Biochemist: The target is a head-tail connector protein from Lutibacter, possibly just one domain of it: MAVYIFKQAHPSPTLISLVDAGKQLKFEKDWEVADELNEKSLVEVYIQAAIKAAENYIGLSINQAKFKLTTNQFTNNLAFTRGPISAIESITYKDEAGDVQTLDNSLYELRPLDRYQQELFFENFDELPTVISGVSNAVTINITTGYGAADELPEDIRSAIYLIMTSLYENRQDSVEKLPKASTVLLQPYRIY

The starting design is a 63-residue minibinder: SEFIVVEETINEDGTPKLNIDLDDLDLSEDDFIVVKLLSKDPNGKPRYALVSKKNGKWTIELL

Co-folded model of the target and the binder:
Amino acid sequence: MAVYIFKQAHPSPTLISLVDAGKQLKFEKDWEVADELNEKSLVEVYIQAAIKAAENYIGLSINQAKFKLTTNQFTNNLAFTRGPISAIESITYKDEAGDVQTLDNSLYELRPLDRYQQELFFENFDELPTVISGVSNAVTINITTGYGAADELPEDIRSAIYLIMTSLYENRQDSVEKLPKASTVLLQPYRIY
Amino acid sequence: SEFIVVEETINEDGTPKLNIDLDDLDLSEDDFIVVKLLSKDPNGKPRYALVSKKNGKWTIELL
Repeated sequence: MAVYIFKQAHPSPTLISLVDAGKQLKFEKDWEVADELNEKSLVEVYIQAAIKAAENYIGLSINQAKFKLTTNQFTNNLAFTRGPISAIESITYKDEAGDVQTLDNSLYELRPLDRYQQELFFENFDELPTVISGVSNAVTINITTGYGAADELPEDIRSAIYLIMTSLYENRQDSVEKLPKASTVLLQPYRIY
Repeated sequence: SEFIVVEETINEDGTPKLNIDLDDLDLSEDDFIVVKLLSKDPNGKPRYALVSKKNGKWTIELL
């Protein structure tokens, strides 16, 4: 059984800069004036709301997030549905004595499962160490998901985020409750069913 | 104001809970709303949350 632990204390890389957001919004004030009027902080909120709305629509990470997966045994070809995985940080296991050991990272790799998902693959699966029996967290897999830099973000996702952000900015008196149609068209190829 | 303002509390599992009846928001699947929190961030700035509905379940994301 896999258990996911979402850790939100670590900041994600900036994927959408205020400069680029300002160009998209045709923002005519400089950011010093915008800060004094609390407009800068509100634009920052709308950027993050747009990213999270896009993530919820597609079912994939856009901002980086860290997860801990636990299983009772090594599992080959374990698929992740919260791609993209930017890194497997570590795999650890409890040996038969219950002591935590770190698996050599040469023993596993990420393999493409489809366009936006990967699977964990162990080359010599049958030669992996014996883990403690009867323990639900005998194996722990630590991963980072999402995009690590602004230039890694697909342009259609970026454009969808801009559309959502712009809709939020233009409709502040009536909170946006529906994704713009153009944004869902751009996001649809990424959507996990 | 132009945002619905809500009080945030913490569920027993550490996840956020909003002091509002979420069914009153009448959100459709995949729709969302941004709400303003009563609390401030460490710098004294307003805090916000995104409330959305996915697969019939409510999600709350602190912004």

Where do they meet?

Structural biologist: The binder's strands lie against a helical target surface that includes Leu42, Val45, Ala49, Ala53 and Leu168, and beside the loop carrying Ser175 and Glu177. All structures and binding outcomes here are computed predictions, and none has been measured.

Biochemist: What happens with L50F? That strand leucine rests against target Lys52.

Structural biologist: Predicted affinity increases, and the mutation is kept. Phe50 still meets target Lys52 and also reaches Ala49 and Ala53. Small alanines leave room on a helix face, which the ring probably fills.

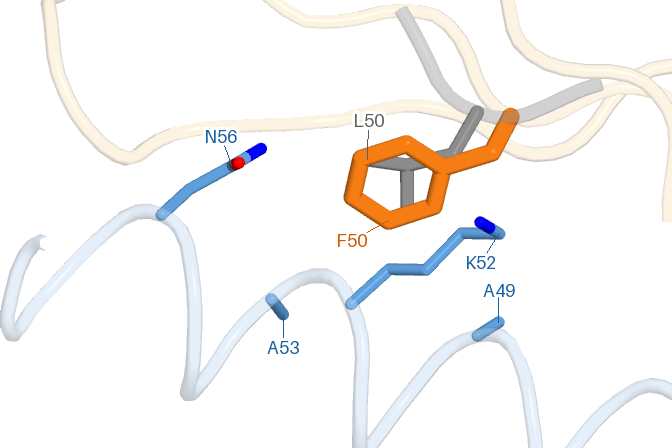
L50F is shown with target Ala49, Lys52, Ala53 and Asn56, with the old side chain gray, the new one orange and target residues blue. The close-ups each come from a single predicted structure, whose polar contacts are dashed; the text goes by what most predictions agree on, which may be fewer bonds.

Biochemist: And I33A/V34I? On their strand, Ile33 contacts target Ser175, while Val34 only grazes target Val45 and Ala49.

Structural biologist: The pair outperforms the best design so far in silico and is carried forward. Ala33 nearly loses touch with the serine, while Ile34 packs against target Tyr46, Ala49 and Leu168. Fuller hydrophobic packing is a plausible reason, though the two mutations are not separated.

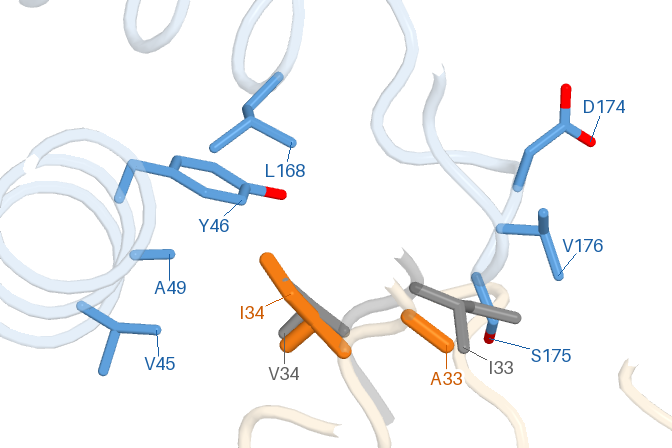
I33A/V34I is shown with target Val45, Tyr46, Ala49, Leu168, Asp174, Ser175 and Val176.

Biochemist: What about K45R/F50V? Lys45, in a loop, forms a salt bridge with target Asp35 and hydrogen bonds to its backbone and to Asn38. Phe50 covers target Ala49, Lys52 and Ala53.

Structural biologist: That gives a large predicted loss, so both are dropped. Arg45 finds no steady partner despite keeping the charge, and Val50 falls short of target Ala53. Lost polar contacts, thinner packing or both could be responsible.

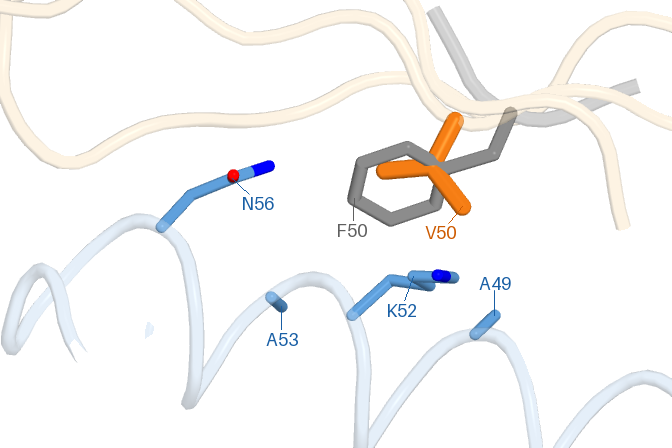
F50V is shown with target Ala49, Lys52, Ala53 and Asn56.

Biochemist: K17E reverses the charge of a strand residue with no steady target contact. Does it matter?

Structural biologist: Predicted affinity is essentially unchanged, and Lys17 stays. The glutamate makes no steady contact either, so the position seems too remote for its charge to count.

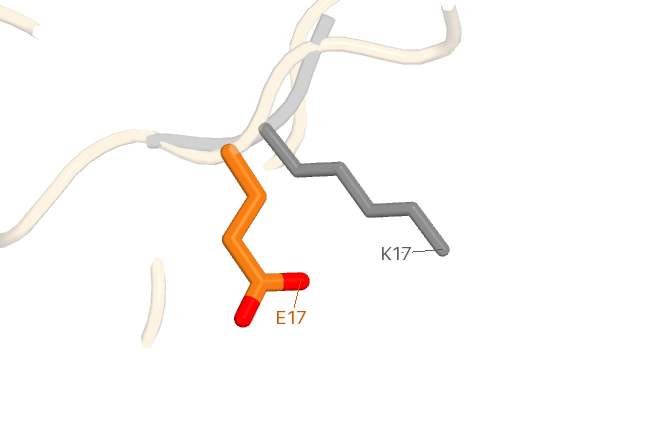
K17E is shown, with no target residue close enough to draw.

Biochemist: How does F32D fare? This strand phenylalanine touches target Ala53, Leu168 and Glu177, and forms a backbone-to-backbone hydrogen bond with Glu177.

Structural biologist: It ranks far worse and is discarded. The binder can no longer be placed reliably on the target. Aspartate probably cannot replace a large ring here, since it would bring a negative charge into a greasy patch beside a glutamate.

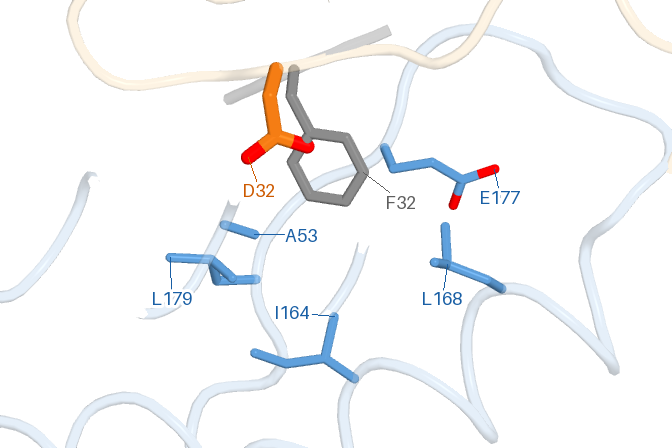
F32D, laid onto the earlier design's pose, is shown with target Ala53, Ile164, Leu168, Glu177 and Leu179.

Biochemist: Take Y48R, where a strand tyrosine lies across target Leu42 and Val45.

Structural biologist: Predicted affinity decreases sharply, so the tyrosine remains. Arg48 reaches only target Val45, and the neighboring binder loop loses its contacts from Lys45 to target Asp35 and from Pro46 to target Asn38. A flexible, charged chain likely covers this nonpolar patch less well than a broad ring.

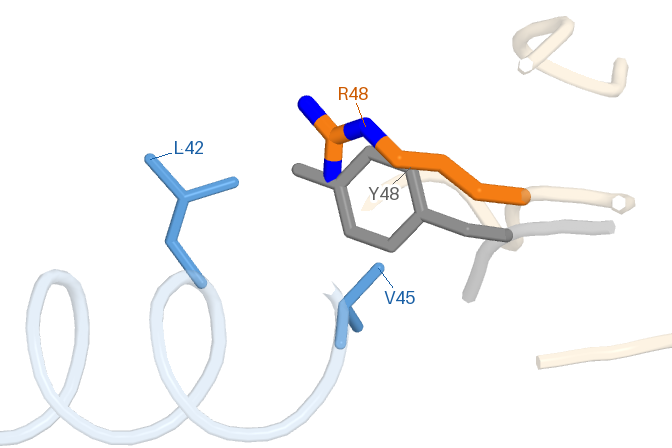
Y48R is shown with target Leu42 and Val45.

Biochemist: What does A33M do? The alanine just brushes target Ser175.

Structural biologist: The design ranks about the same, and Ala33 is retained. Methionine restores packing against the serine, but a nonpolar contact with that small polar residue apparently adds little.

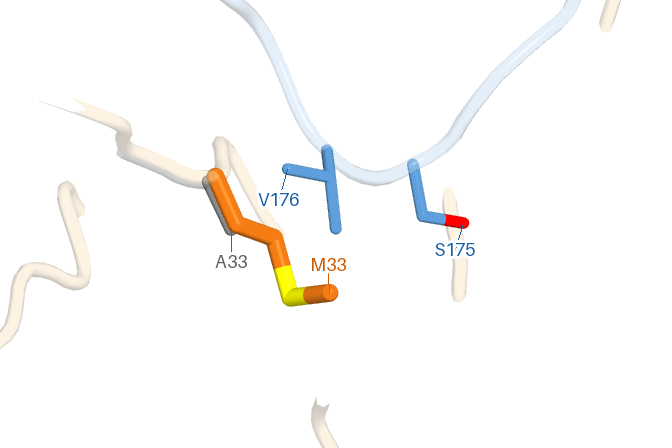
A33M is shown with target Ser175 and Val176.

Biochemist: And W58E, at a strand tryptophan that has no lasting contact with the target?

Structural biologist: That is a predicted gain, and it becomes the best design so far. Glu58 has no steady target contact either. Elsewhere, binder Ser1 and Glu2 gain backbone hydrogen bonds to target Arg172, and Ser1 also bonds to target Asp174, while binder Leu63 loses target Val45. The new bonds may help, but the contacts do not explain how the mutation brings them about.

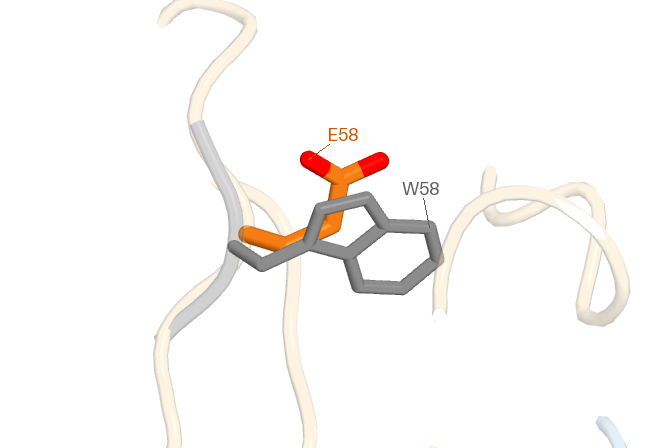
W58E is shown, with no target residue near enough to draw.

Biochemist: Then E2Y. Glu2 sits in the N-terminal loop, its backbone hydrogen-bonded to target Arg172.

Structural biologist: It underperforms in silico and is set aside. Tyr2 only skims target Arg172 and Gln173. Binder Ser1 loses hydrogen bonds to target Arg172 and Asp174, and binder Phe3 comes off Arg172. Perhaps the acidic side chain helps position this end near the arginine in a way that a bulky neutral ring does not.

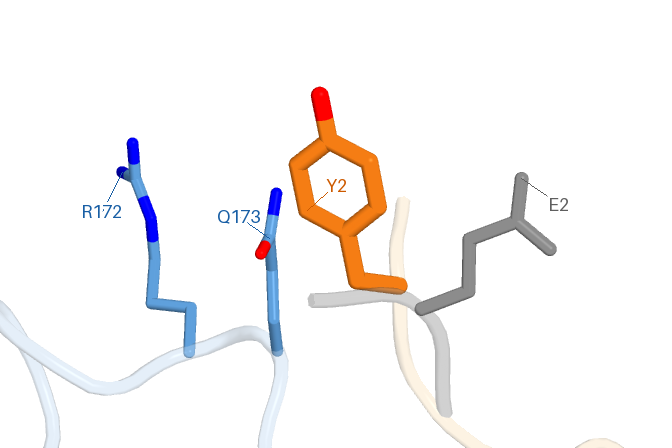
E2Y is shown with target Arg172 and Gln173.

Biochemist: What comes of F3I/S52D? Phe3, in that same loop, contacts target Leu42, Tyr46 and Arg172. Ser52, on a strand, hydrogen bonds to target Asn56.

Structural biologist: A steep predicted loss, and neither is kept. The binder shifts position, Ile3 has no steady contact, and Asp52 hardly meets the asparagine. The N-terminal hydrogen bonds to target Arg172 also go. Removing the ring or replacing a small hydroxyl with a charge could each unsettle the pose.

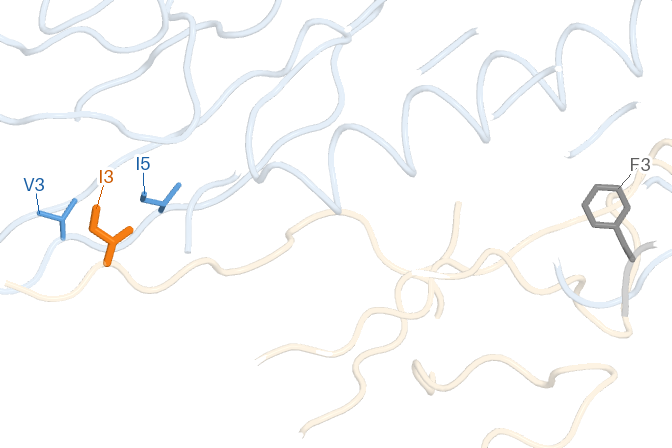
F3I is shown with target Val3 and Ile5, with the old binder laid onto the new pose.

Biochemist: How about Y48V, again replacing the tyrosine over target Leu42 and Val45?

Structural biologist: Predicted affinity decreases greatly, so Tyr48 stays. No trustworthy pose emerges. Valine is hydrophobic but short, and arginine is long but charged, so together they suggest a need for a broad, largely nonpolar side chain.

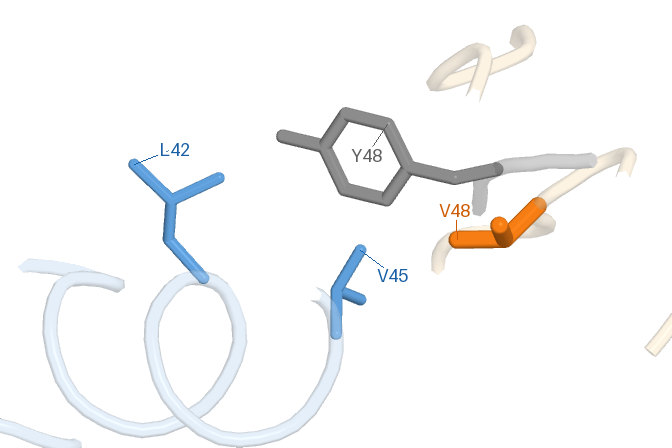
Y48V, laid onto the earlier design's pose, is shown with target Leu42 and Val45.

Biochemist: And F32M? The ring now touches target Ala53, Ile164, Leu168 and Glu177, with the backbone bond to Glu177 in place.

Structural biologist: It ranks much worse and is not adopted. Met32 keeps the backbone bond and most of the packing, and adds target Leu179, but misses target Ala53. Binder Ser1 also loses its hydrogen bonds. Considering the aspartate too, the site seems to favor the shape of a rigid ring as well as hydrophobicity.

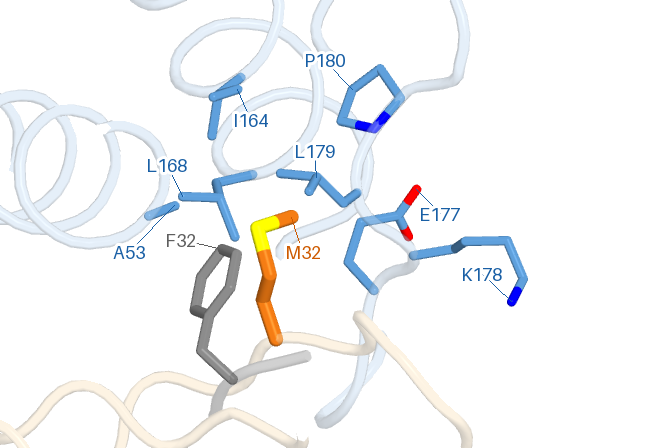
F32M is shown with target Ala53, Ile164, Leu168, Glu177, Lys178, Leu179 and Pro180.

Biochemist: What of F3D/E61R? Phe3 lies against target Leu42, Tyr46 and Arg172, and the strand residue Glu61 forms a salt bridge with target Lys52.

Structural biologist: The pair underperforms badly in silico and is dropped. Its placement on the target becomes uncertain. Asp3 would put a charge against nonpolar surface, and Arg61 would face a lysine of like charge, so either could account for it.

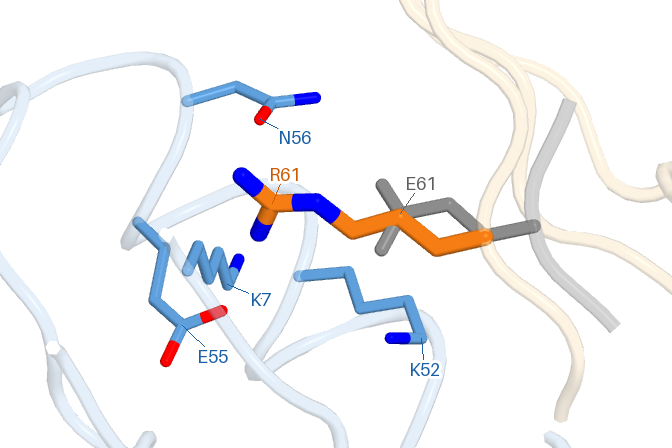
E61R, laid onto the earlier design's pose, is shown with target Lys7, Lys52, Glu55 and Asn56.

Biochemist: I4S changes a loop isoleucine that leans on target Ser175. What follows?

Structural biologist: The predicted loss is large, and Ile4 remains. Ser4 forms hydrogen bonds with target Asp174, but binder Ser1 loses its own to target Asp174 and Arg172. Isoleucine's bulk may hold the N-terminus in a favorable arrangement, and the new bonds apparently do not compensate.

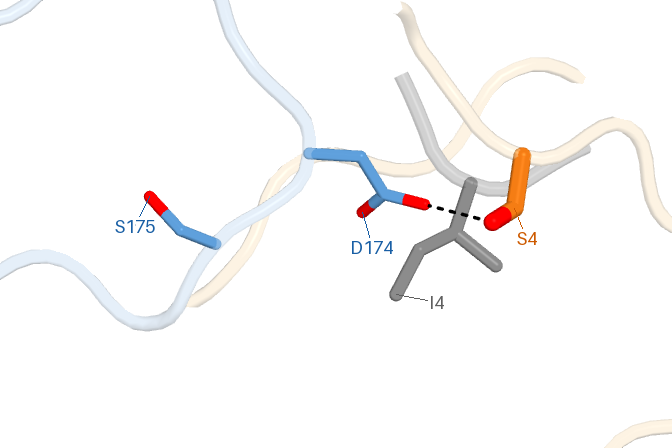
I4S is shown with target Asp174 and Ser175.

Biochemist: And F3Y/P46S? Phe3 meets target Leu42, Tyr46 and Arg172, while Pro46, in a loop, rests on target Asn38.

Structural biologist: Predicted affinity decreases, so neither is carried forward. Tyr3 packs against and hydrogen bonds to target Tyr46, but no longer packs against Leu42 or Arg172. Ser46 has no steady contact, and binder Ser1 again loses its bonds. The added hydroxyl may redirect the ring, or losing proline may loosen its loop.

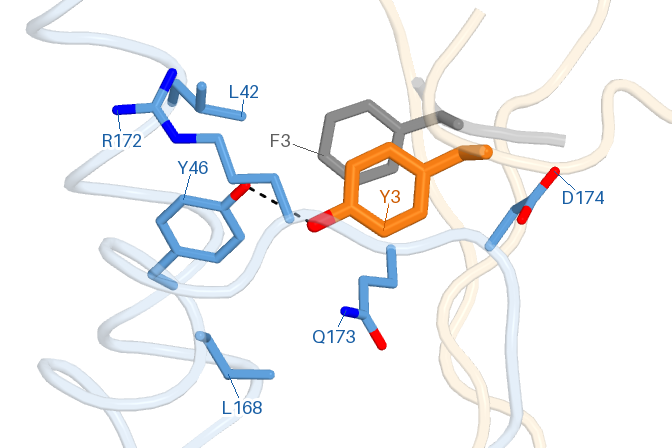
F3Y is shown with target Leu42, Tyr46, Leu168, Arg172, Gln173 and Asp174.

Biochemist: Which design comes out best overall?

Structural biologist: The one carrying I33A/V34I/L50F/W58E, which ranks far better than the start and has a confidently predicted interface. Its sequence is: SEFIVVEETINEDGTPKLNIDLDDLDLSEDDFAIVKLLSKDPNGKPRYAFVSKKNGKETIELL

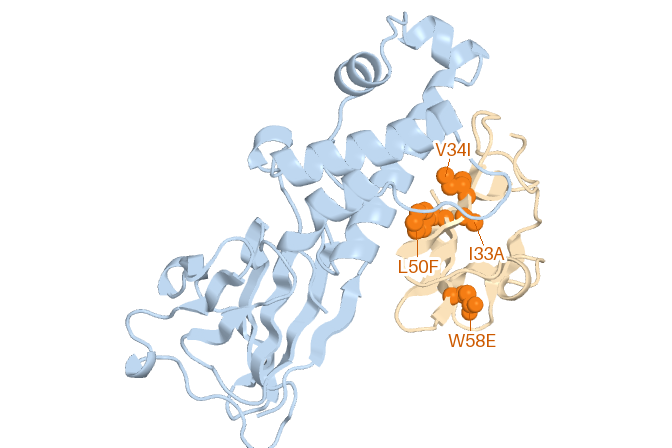
The whole final complex is shown with the target pale blue, the binder pale orange and side chains that differ from the start as orange spheres.

Biochemist: So what does this target want from a binder?

Structural biologist: The predictions favor aromatic strand residues over its helices: Phe32 against target Ala53, Ile164 and Leu168, Tyr48 across target Leu42 and Val45, and Phe50 over target Ala49 and Ala53. Binder Ile34 and Phe3 extend that nonpolar surface, though neither was changed alone.

Around this core, the favored design pairs binder Lys45 with target Asp35, Glu61 with target Lys52, and Ser52 with target Asn56, although their separate contributions are unresolved. The predictions also favor keeping Glu2 and Ile4, with the N-terminus hydrogen-bonded to target Arg172 and Asp174, and glutamate over tryptophan at binder position 58. Binder positions 17 and 33 appear tolerant.

They argue against charged, short or flexible replacements for the rings at binder positions 32 and 48, and against gaining a local hydrogen bond at the expense of the N-terminal contacts.